# Mutating a nanobody against a bacterial ABM domain-containing protein

The target, a bacterial ABM domain-containing protein: MIKIVAKNMLKEGHKEKFIKLAEELIEKSRQEAGCISYGLFEDINDDSILTFIEEWEDKKAIEKHNNTEHFKRIIPLLAELRVDKESNLYKEI

The starting nanobody, numbered sequentially: QVQLQESGGGLVQPGGSLRLSCAASGYTSGVYYDNWVRQAPGEGREWVSGITADGSRTYYADSVKGRFTIARDNVKNTLYLLMDSLKSDDTAVYYCARMEFDEETYDEEFYWGQGTQVTVSS

Structure prediction before any mutation:
């Protein structure tokens, strides 16, 4: 199992649009083989930081996810709504 | 690291055609995927079309299916968008964008061109 924590630091006034785009990404990603969980979370101390927290069976599942139509279409649009991002991968110890 | 430059925009009448070009230069490391994205005045950006690095798969927004064709020439390092049956709703600045993936972290990075204006007006 690989966990992805992908922080998105949003541009001012873009939160609602980001969430709306993310709804389809979340729904379709949860249907992928090898997706254990996929969700969007708000930082409790900074509501301009929205974080995807994802769990995948293995790296092959992540590779397939990155090649899906919904990822390729939606991710560029999300990128335009953020000023920065930070993404890290974890394994359970 | 990669630089992208669009050209081929202009003024065209409804029903007309245009071909956009996006010249890529510089170095790309890892796996990548290329896109056309547009932005109409006062609107957010709208994804239009995408193509894999080898050109084997293409993708289109429903609003442009059957009218637009994405293509690439990897000898010239150039991405194209062939636009037919243009409508006033297609008026926008068109950007090419490259999404690169780090093969170890799967982090994506975007490189954008400066945009080229397409105006569909009678």
């Amino acid at each position: 199992m690989i966990k992805i924590v992908a922080k998105n630091m949003l541009k001012e006034g873009h939160k609602e649009k980001f969430i709306k785009l993310a709804e389809e990404l979340i729904e379709k990603s949860r249907q992928e083989a090898g997706c254990i969980s996929y969700g969007l979370f708000e930082d409790i101390n900074d509501d301009s930081i929205l974080t995807f927290i994802e769990e995948w069976e293995d790296k092959k599942a992540i590779e397939k996810h990155n090649n899906t139509e919904h990822f390729k279409r939606i991710i560029p649009l999300l990128a335009e709504l953020r000023v920065d991002k930070e993404s890290n991968l974890y394994k359970e110890i | 690291q990669v630089q992208l430059q669009e050209s081929g925009g202009g003024l065209v009448q409804p029903g007309g055609s245009l071909r956009l070009s996006c010249a890529a230069s510089g170095y790309t490391s890892g796996v990548y995927y290329d896109n056309w994205v547009r932005q109409a005045p006062g609107e957010g950006r709208e994804w239009v079309s995408g193509i894999t690095a080898d050109g084997s798969r293409t993708y289109y927004a429903d609003s442009v299916k059957g009218r637009f064709t994405i293509a690439r020439d990897n000898v010239k390092n150039t991405l194209y968008l062939l636009m037919d049956s243009l409508k006033s709703d297609d008026t926008a600045v068109y950007y090419c964008a490259r999404m690169e993936f780090d093969e170890e972290t799967y982090d994506e990075e975007f490189y954008w061109g400066q945009g080229t204006q397409v105006t569909v007006s009678s």

All structures and binding outcomes here come from prediction rather than measurement.

## 1. What happens when the nanobody's Met99 goes to Leu and Tyr106 to Val?

The design comes out behind in the prediction, so the starting sequence remains the baseline. In that baseline, these CDR3 residues cover two target patches: Met99 lies against Phe71, Lys72 and Ile75, while Tyr106 meets Lys59, Ile62 and Glu63, hydrogen bonding to the last. Valine may be too short to replace the ring, but the mutant cannot be placed reliably enough to tell.

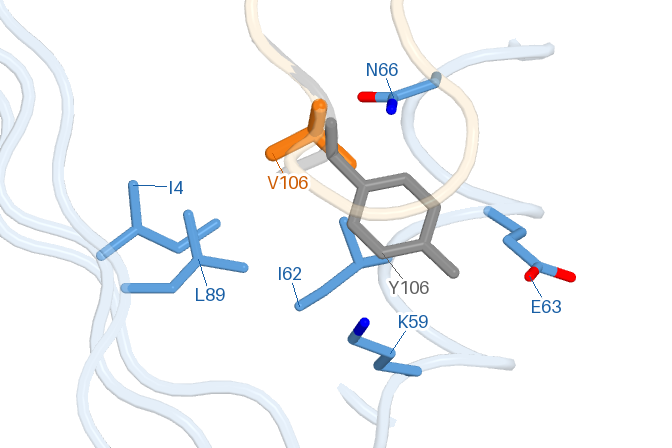
Binder Tyr106 (gray) to Val (orange), with target residues including Lys59, Ile62 and Glu63 in blue. Only one of the repeated predictions is pictured each time, with dashes for its possible hydrogen bonds; the text goes by what most predictions agree on, which may be fewer bonds.

## 2. How do Arg57 to Glu, Phe101 to Ile and Tyr106 to Phe fare?

The predicted effect is positive, and all three mutations enter the baseline. In CDR2, Arg57 has no stable partner, whereas Glu57 forms a salt bridge with target Lys72, a plausible benefit of reversing the charge. In CDR3, Ile101 keeps the contacts with target Asn66 and Phe71. Phe106 gives up the hydrogen bond to target Glu63 but retains the packing and adds Leu89. Target Lys85 loses a salt bridge from binder Asp107 and a backbone hydrogen bond from Glu108.

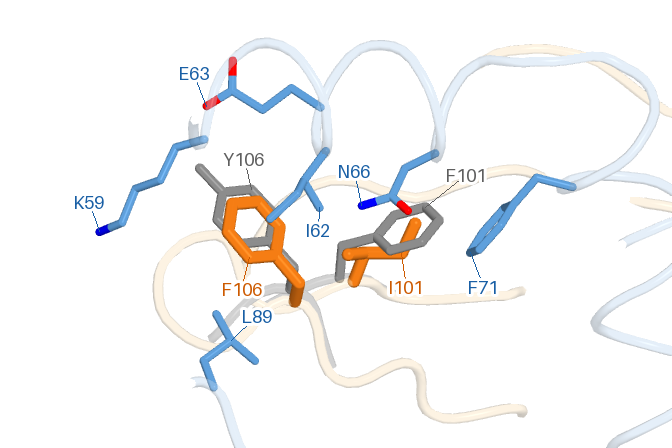
Tyr106 to Phe and Phe101 to Ile, with target Ile62, Glu63, Asn66, Phe71 and Leu89.

## 3. What do Tyr33 to Phe and Phe110 to Val do?

This design comes out far ahead in the prediction and becomes the baseline. Position 33, in CDR1, rests against target Lys72 with or without its hydroxyl. In CDR3, Val110 keeps target Pro76 and Ala79 but no longer reaches Ile75. A compact nonpolar group may fit this helix surface better, though the contacts do not explain so large a gain.

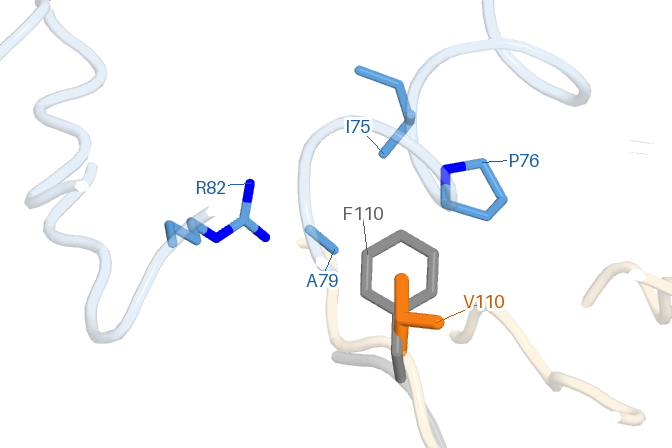
Phe110 to Val, with target Ile75, Pro76 and Ala79.

## 4. What about Glu57 to Ile, Tyr59 to Leu and Val110 to Asn?

The predicted effect is strongly negative, and the baseline stays. Ile57 cannot form the salt bridge to target Lys72, while Leu59 in CDR2 still touches target Glu69. Polar Asn110 keeps target Ala79 but loses Pro76. Elsewhere, binder Trp112 gains a hydrogen bond to target Glu80, and binder Glu108 stops packing against target Lys85. The missing charge pair and reduced nonpolar contact are both likely costs.

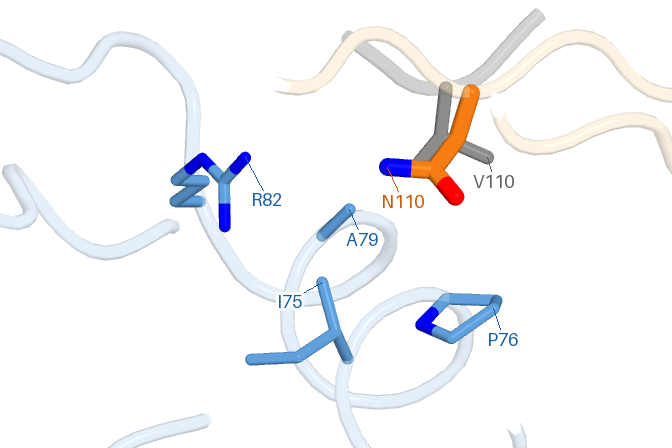
Val110 to Asn, with target Pro76 and Ala79.

## 5. Where do Phe106 to Tyr and Val110 to Leu lead?

The design falls behind in the prediction and is dropped. Tyr106 meets the same target residues as phenylalanine, without regaining its hydrogen bond, and Leu110 still covers target Pro76 and Ala79. The contacts offer no explanation, though an unpaired hydroxyl or extra bulk could be responsible.

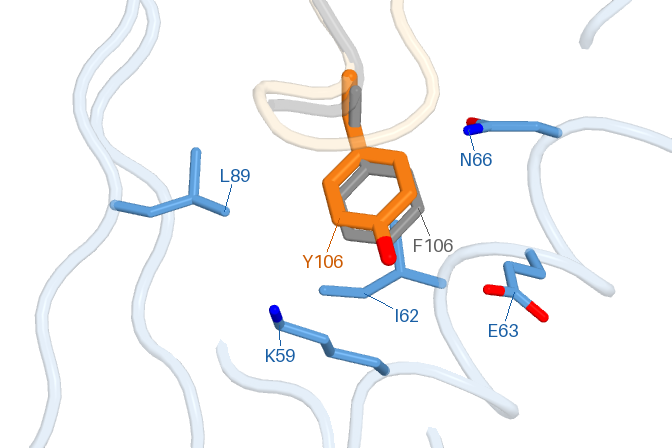
Phe106 to Tyr, with target Lys59, Ile62, Glu63 and Leu89.

## 6. What follows from Phe106 to Ile and Glu108 to Asp?

The pair lands far behind in the prediction, and neither is kept. Ile106 loses target Glu63. In CDR3, Asp108 preserves salt bridges to target Arg82 and Lys85, but packs against Phe71 instead of Ile75 and Lys85. Backbone hydrogen bonds appear from Asp108 to target Lys85 and from binder Glu104 to target Lys59. Meanwhile, binder Met99 and Ile101 lose target Pro76 and Phe71 respectively, suggesting that the new bonds cannot offset disturbed packing.

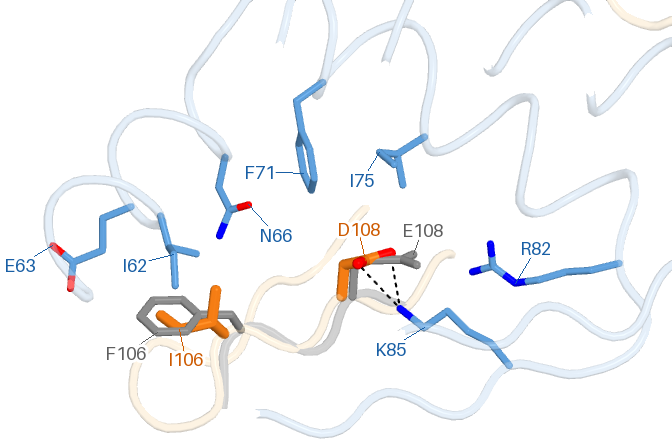
Phe106 to Ile and Glu108 to Asp, with target Glu63, Phe71, Arg82 and Lys85.

## 7. How do Gly30 to Asp, Phe33 to Ser and Ile101 to Phe compare?

Their predicted effect is strongly negative, leaving the baseline unchanged. Position 30 in CDR1 makes no lasting contact either way. Ser33 still touches target Lys72, but that lysine's salt bridge to binder Glu57 disappears. Phe101 keeps target Asn66 and loses Phe71. One possibility is that a ring at 33 helps hold the lysine where Glu57 can reach it.

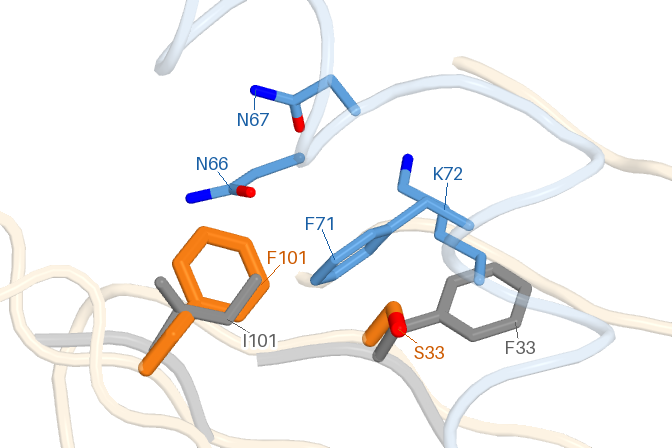
Ile101 to Phe and Phe33 to Ser, with target Asn66, Phe71 and Lys72.

## 8. What comes of Phe33 to Ile and Phe106 to Gly?

The design comes out far behind in the prediction and is discarded. It has no dependable docked structure, so its contacts are unknown. Glycine removes the side chain that spans target Lys59, Ile62, Glu63 and Leu89, a probable cost, while Ile33 replaces the ring beside target Lys72.

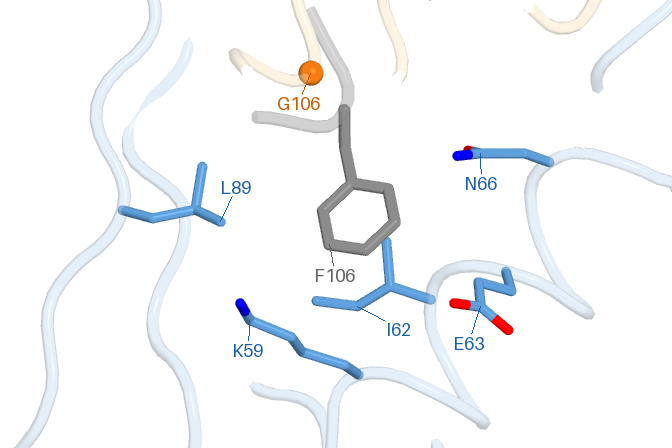
Phe106 to Gly, overlaid on the baseline pose, with target Lys59, Ile62, Glu63 and Leu89.

## 9. What is the effect of Thr52 to Asp and Met99 to Tyr?

It is strongly negative in the prediction, so the baseline holds. Thr52 in CDR2 only grazes target Lys72. Asp52 forms a salt bridge to it, but binder Glu57 loses its own, so one pair merely replaces another. Tyr99 retains target Phe71, Ile75 and Pro76 and loses Lys72. Binder Phe33 gains target Phe71, while binder Glu108 loses target Ile75 and Arg82. The bulky tyrosine may be displacing its neighbors.

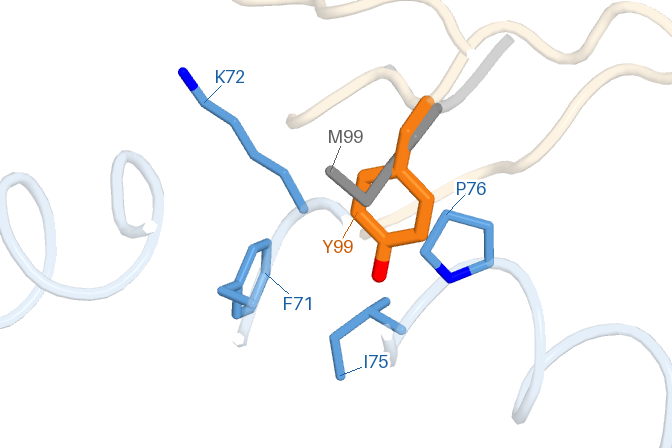
Met99 to Tyr, with target Phe71, Lys72, Ile75 and Pro76.

## 10. What happens with Phe33 to Ser, Ile101 to Phe and Val110 to Phe?

The prediction puts this design far behind, and it is set aside. The nanobody shifts: Ser33 hydrogen bonds to target Asn67 and Lys72, Phe101 leaves target Asn66 and Phe71 for Glu63, and Phe110 keeps only target Pro76. Binder Trp47 and Tyr59 find new partners, but binder Arg45, Trp47 and Glu57 lose target Glu80, Leu77 and Lys72 respectively. Redistributing this much bulk seems to unseat the interface.

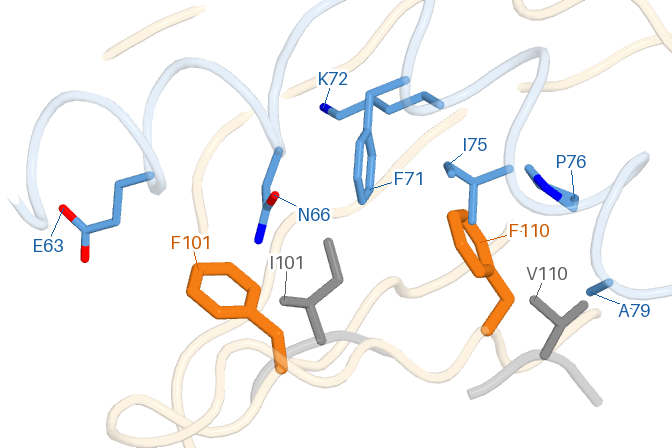
Val110 to Phe and Ile101 to Phe, with target Glu63, Asn66, Phe71 and Pro76.

## 11. How does the design respond to Phe106 to Met and Glu108 to Tyr?

The predicted effect is negative, and neither mutation is retained. Met106 holds target Ile62 and Glu63 but loses Lys59 and Leu89, perhaps for lack of a broad ring. Tyr108 trades the salt bridges for contact with target Phe71 and a backbone hydrogen bond to Lys85. As in design 6, binder Glu104 bonds to target Lys59, while binder Met99 and Ile101 lose some packing.

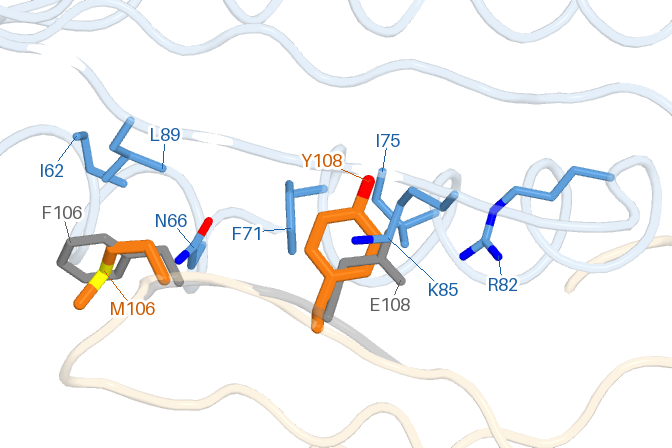
Phe106 to Met and Glu108 to Tyr, with target Ile62, Phe71, Arg82, Lys85 and Leu89.

## 12. What about Tyr59 to Arg and Met99 to Leu?

The design comes out ahead in the prediction and is the new baseline. Arg59 lies against target Glu69 as tyrosine does, and their opposite charges may help, although no salt bridge appears. Leu99 keeps target Phe71 and Ile75, a natural match for a nonpolar side chain, and releases Lys72 and Pro76. Binder Glu108 loses its bridge to target Arg82. Leu99 also appears in design 1, which hints that Val106 is the problem there, though the backgrounds differ.

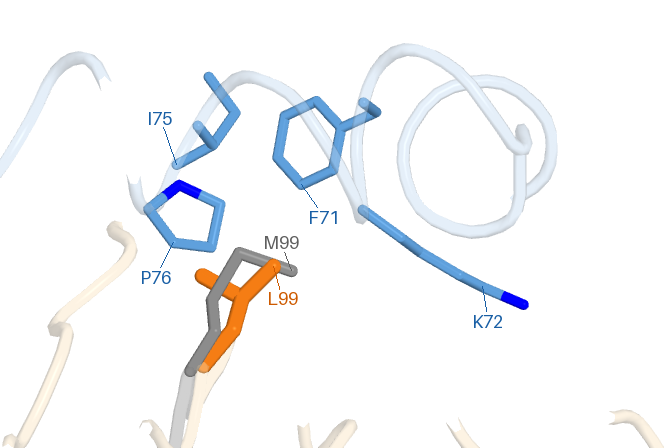
Met99 to Leu, with target Phe71, Lys72, Ile75 and Pro76.

## 13. Where do Leu99 to Phe, Glu104 to Tyr and Val110 to Leu leave the design?

They leave it far behind in the prediction, and none is carried forward. In the baseline, Glu104 of CDR3 just brushes target Lys59, while Leu99 and Val110 sit against the target's helical surface. All three side chains grow, so crowding is possible, but no trustworthy binding arrangement emerges to confirm it.

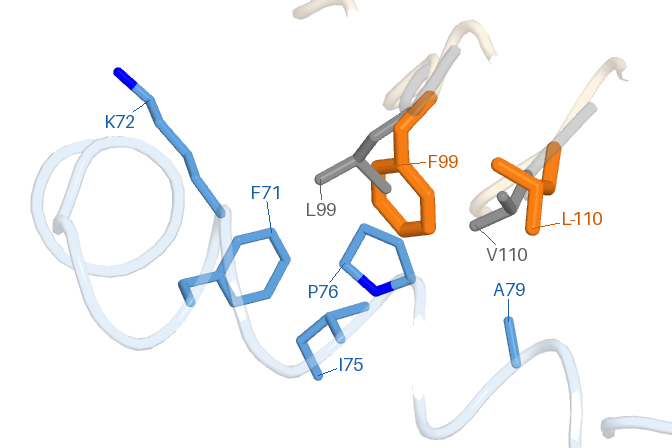
Leu99 to Phe and Val110 to Leu, with target Phe71, Ile75, Pro76 and Ala79.

## 14. What do Leu99 to Gln and Glu104 to Gln do?

Their predicted effect is negative, so the baseline stands. Gln99 keeps target Phe71 and Ile75 and adds Pro76, Gln104 remains marginal at target Lys59, and binder Glu108 regains its bridge to target Arg82. The added contacts do not account for the result; placing a polar amide on a nonpolar patch might.

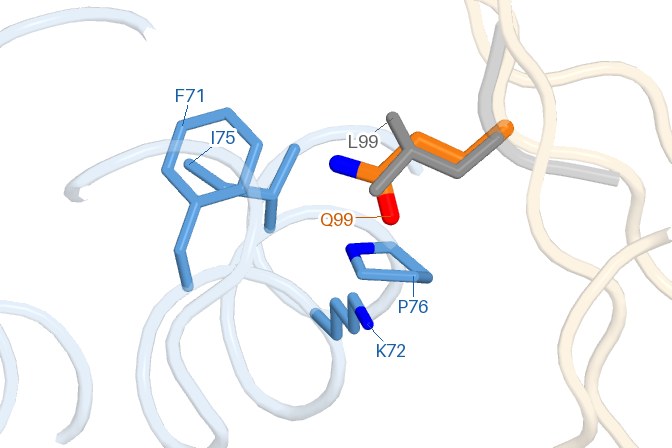
Leu99 to Gln, with target Phe71, Ile75 and Pro76.

## 15. How do Leu99 to Tyr and Glu108 to Leu fare?

They come out far behind in the prediction and are dropped. The nanobody's placement is uncertain, so any reason is tentative. Tyrosine may crowd target Phe71 and Ile75, and Leu108 removes a negative charge beside target Lys85.

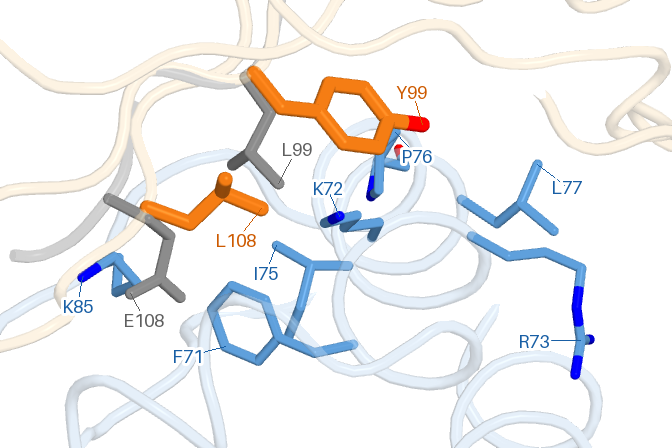
Leu99 to Tyr and Glu108 to Leu, overlaid on the baseline pose, with target Phe71, Ile75 and Lys85.

## 16. What follows from Leu99 to Glu and Thr105 to Met?

The predicted effect is strongly negative, and the baseline is unchanged. Glu99 touches target Ile75 and Pro76 but loses Phe71. Position 105 in CDR3 hardly reaches target Leu89 with either side chain, so the likelier cost is a charge on the nonpolar patch.

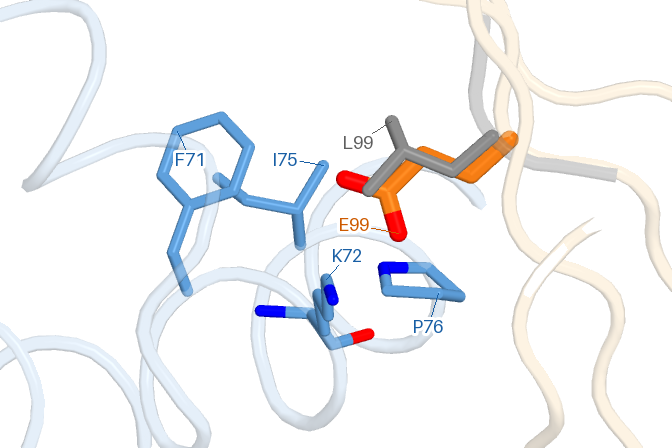
Leu99 to Glu, with target Phe71, Ile75 and Pro76.

## 17. What comes of Phe33 to Glu and Leu99 to Gly?

This design falls far behind in the prediction and is not kept. No reliable complex is obtained. The mutations remove the ring against target Asn67 and Lys72 and the side chain against target Phe71 and Ile75, presumably leaving too little packing.

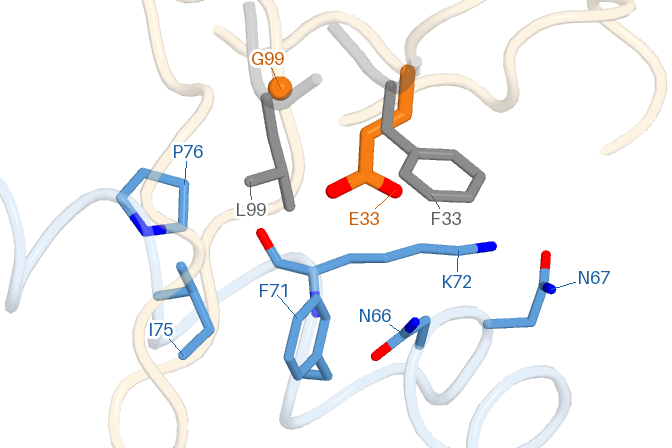
Leu99 to Gly and Phe33 to Glu, overlaid on the baseline pose, with target Asn67, Phe71, Lys72 and Ile75.

## What does this target want from a binder?

Design 12 is the best overall, far ahead of the start in the prediction and with a confidently modelled interface. It carries Tyr33 to Phe, Arg57 to Glu, Tyr59 to Arg, Met99 to Leu, Phe101 to Ile, Tyr106 to Phe and Phe110 to Val.

Its sequence: QVQLQESGGGLVQPGGSLRLSCAASGYTSGVYFDNWVRQAPGEGREWVSGITADGSETRYADSVKGRFTIARDNVKNTLYLLMDSLKSDDTAVYYCARLEIDEETFDEEVYWGQGTQVTVSS

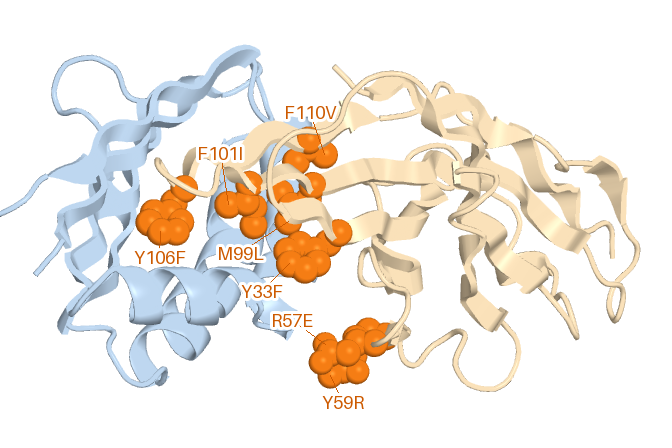
The final complex, with the target pale blue, the binder pale orange and the side chains that differ from the start as orange spheres.

Every design changes several residues, so preferences at single positions are inferences. The predictions favor modestly sized aliphatic side chains in CDR3: Leu99 on target Phe71 and Ile75, Ile101 on target Asn66 and Phe71, and Val110 on target Pro76 and Ala79. They favor phenylalanine at binder position 106, across target Lys59, Ile62, Glu63 and Leu89, and at 33, beside target Asn67 and Lys72.

Around this core they favor complementary charges, with binder Glu57 at target Lys72, binder Arg59 near target Glu69, and binder Asp107 and Glu108 at target Lys85. The unmutated framework residues Arg45, Trp47 and Trp112 add packing along the target from Arg73 to Glu80.

The predictions disfavor designs with aromatic, polar or charged residues or glycine at 99, without the ring at 33 or 106, with a larger or polar residue at 110, or with Glu57 or Glu108 replaced.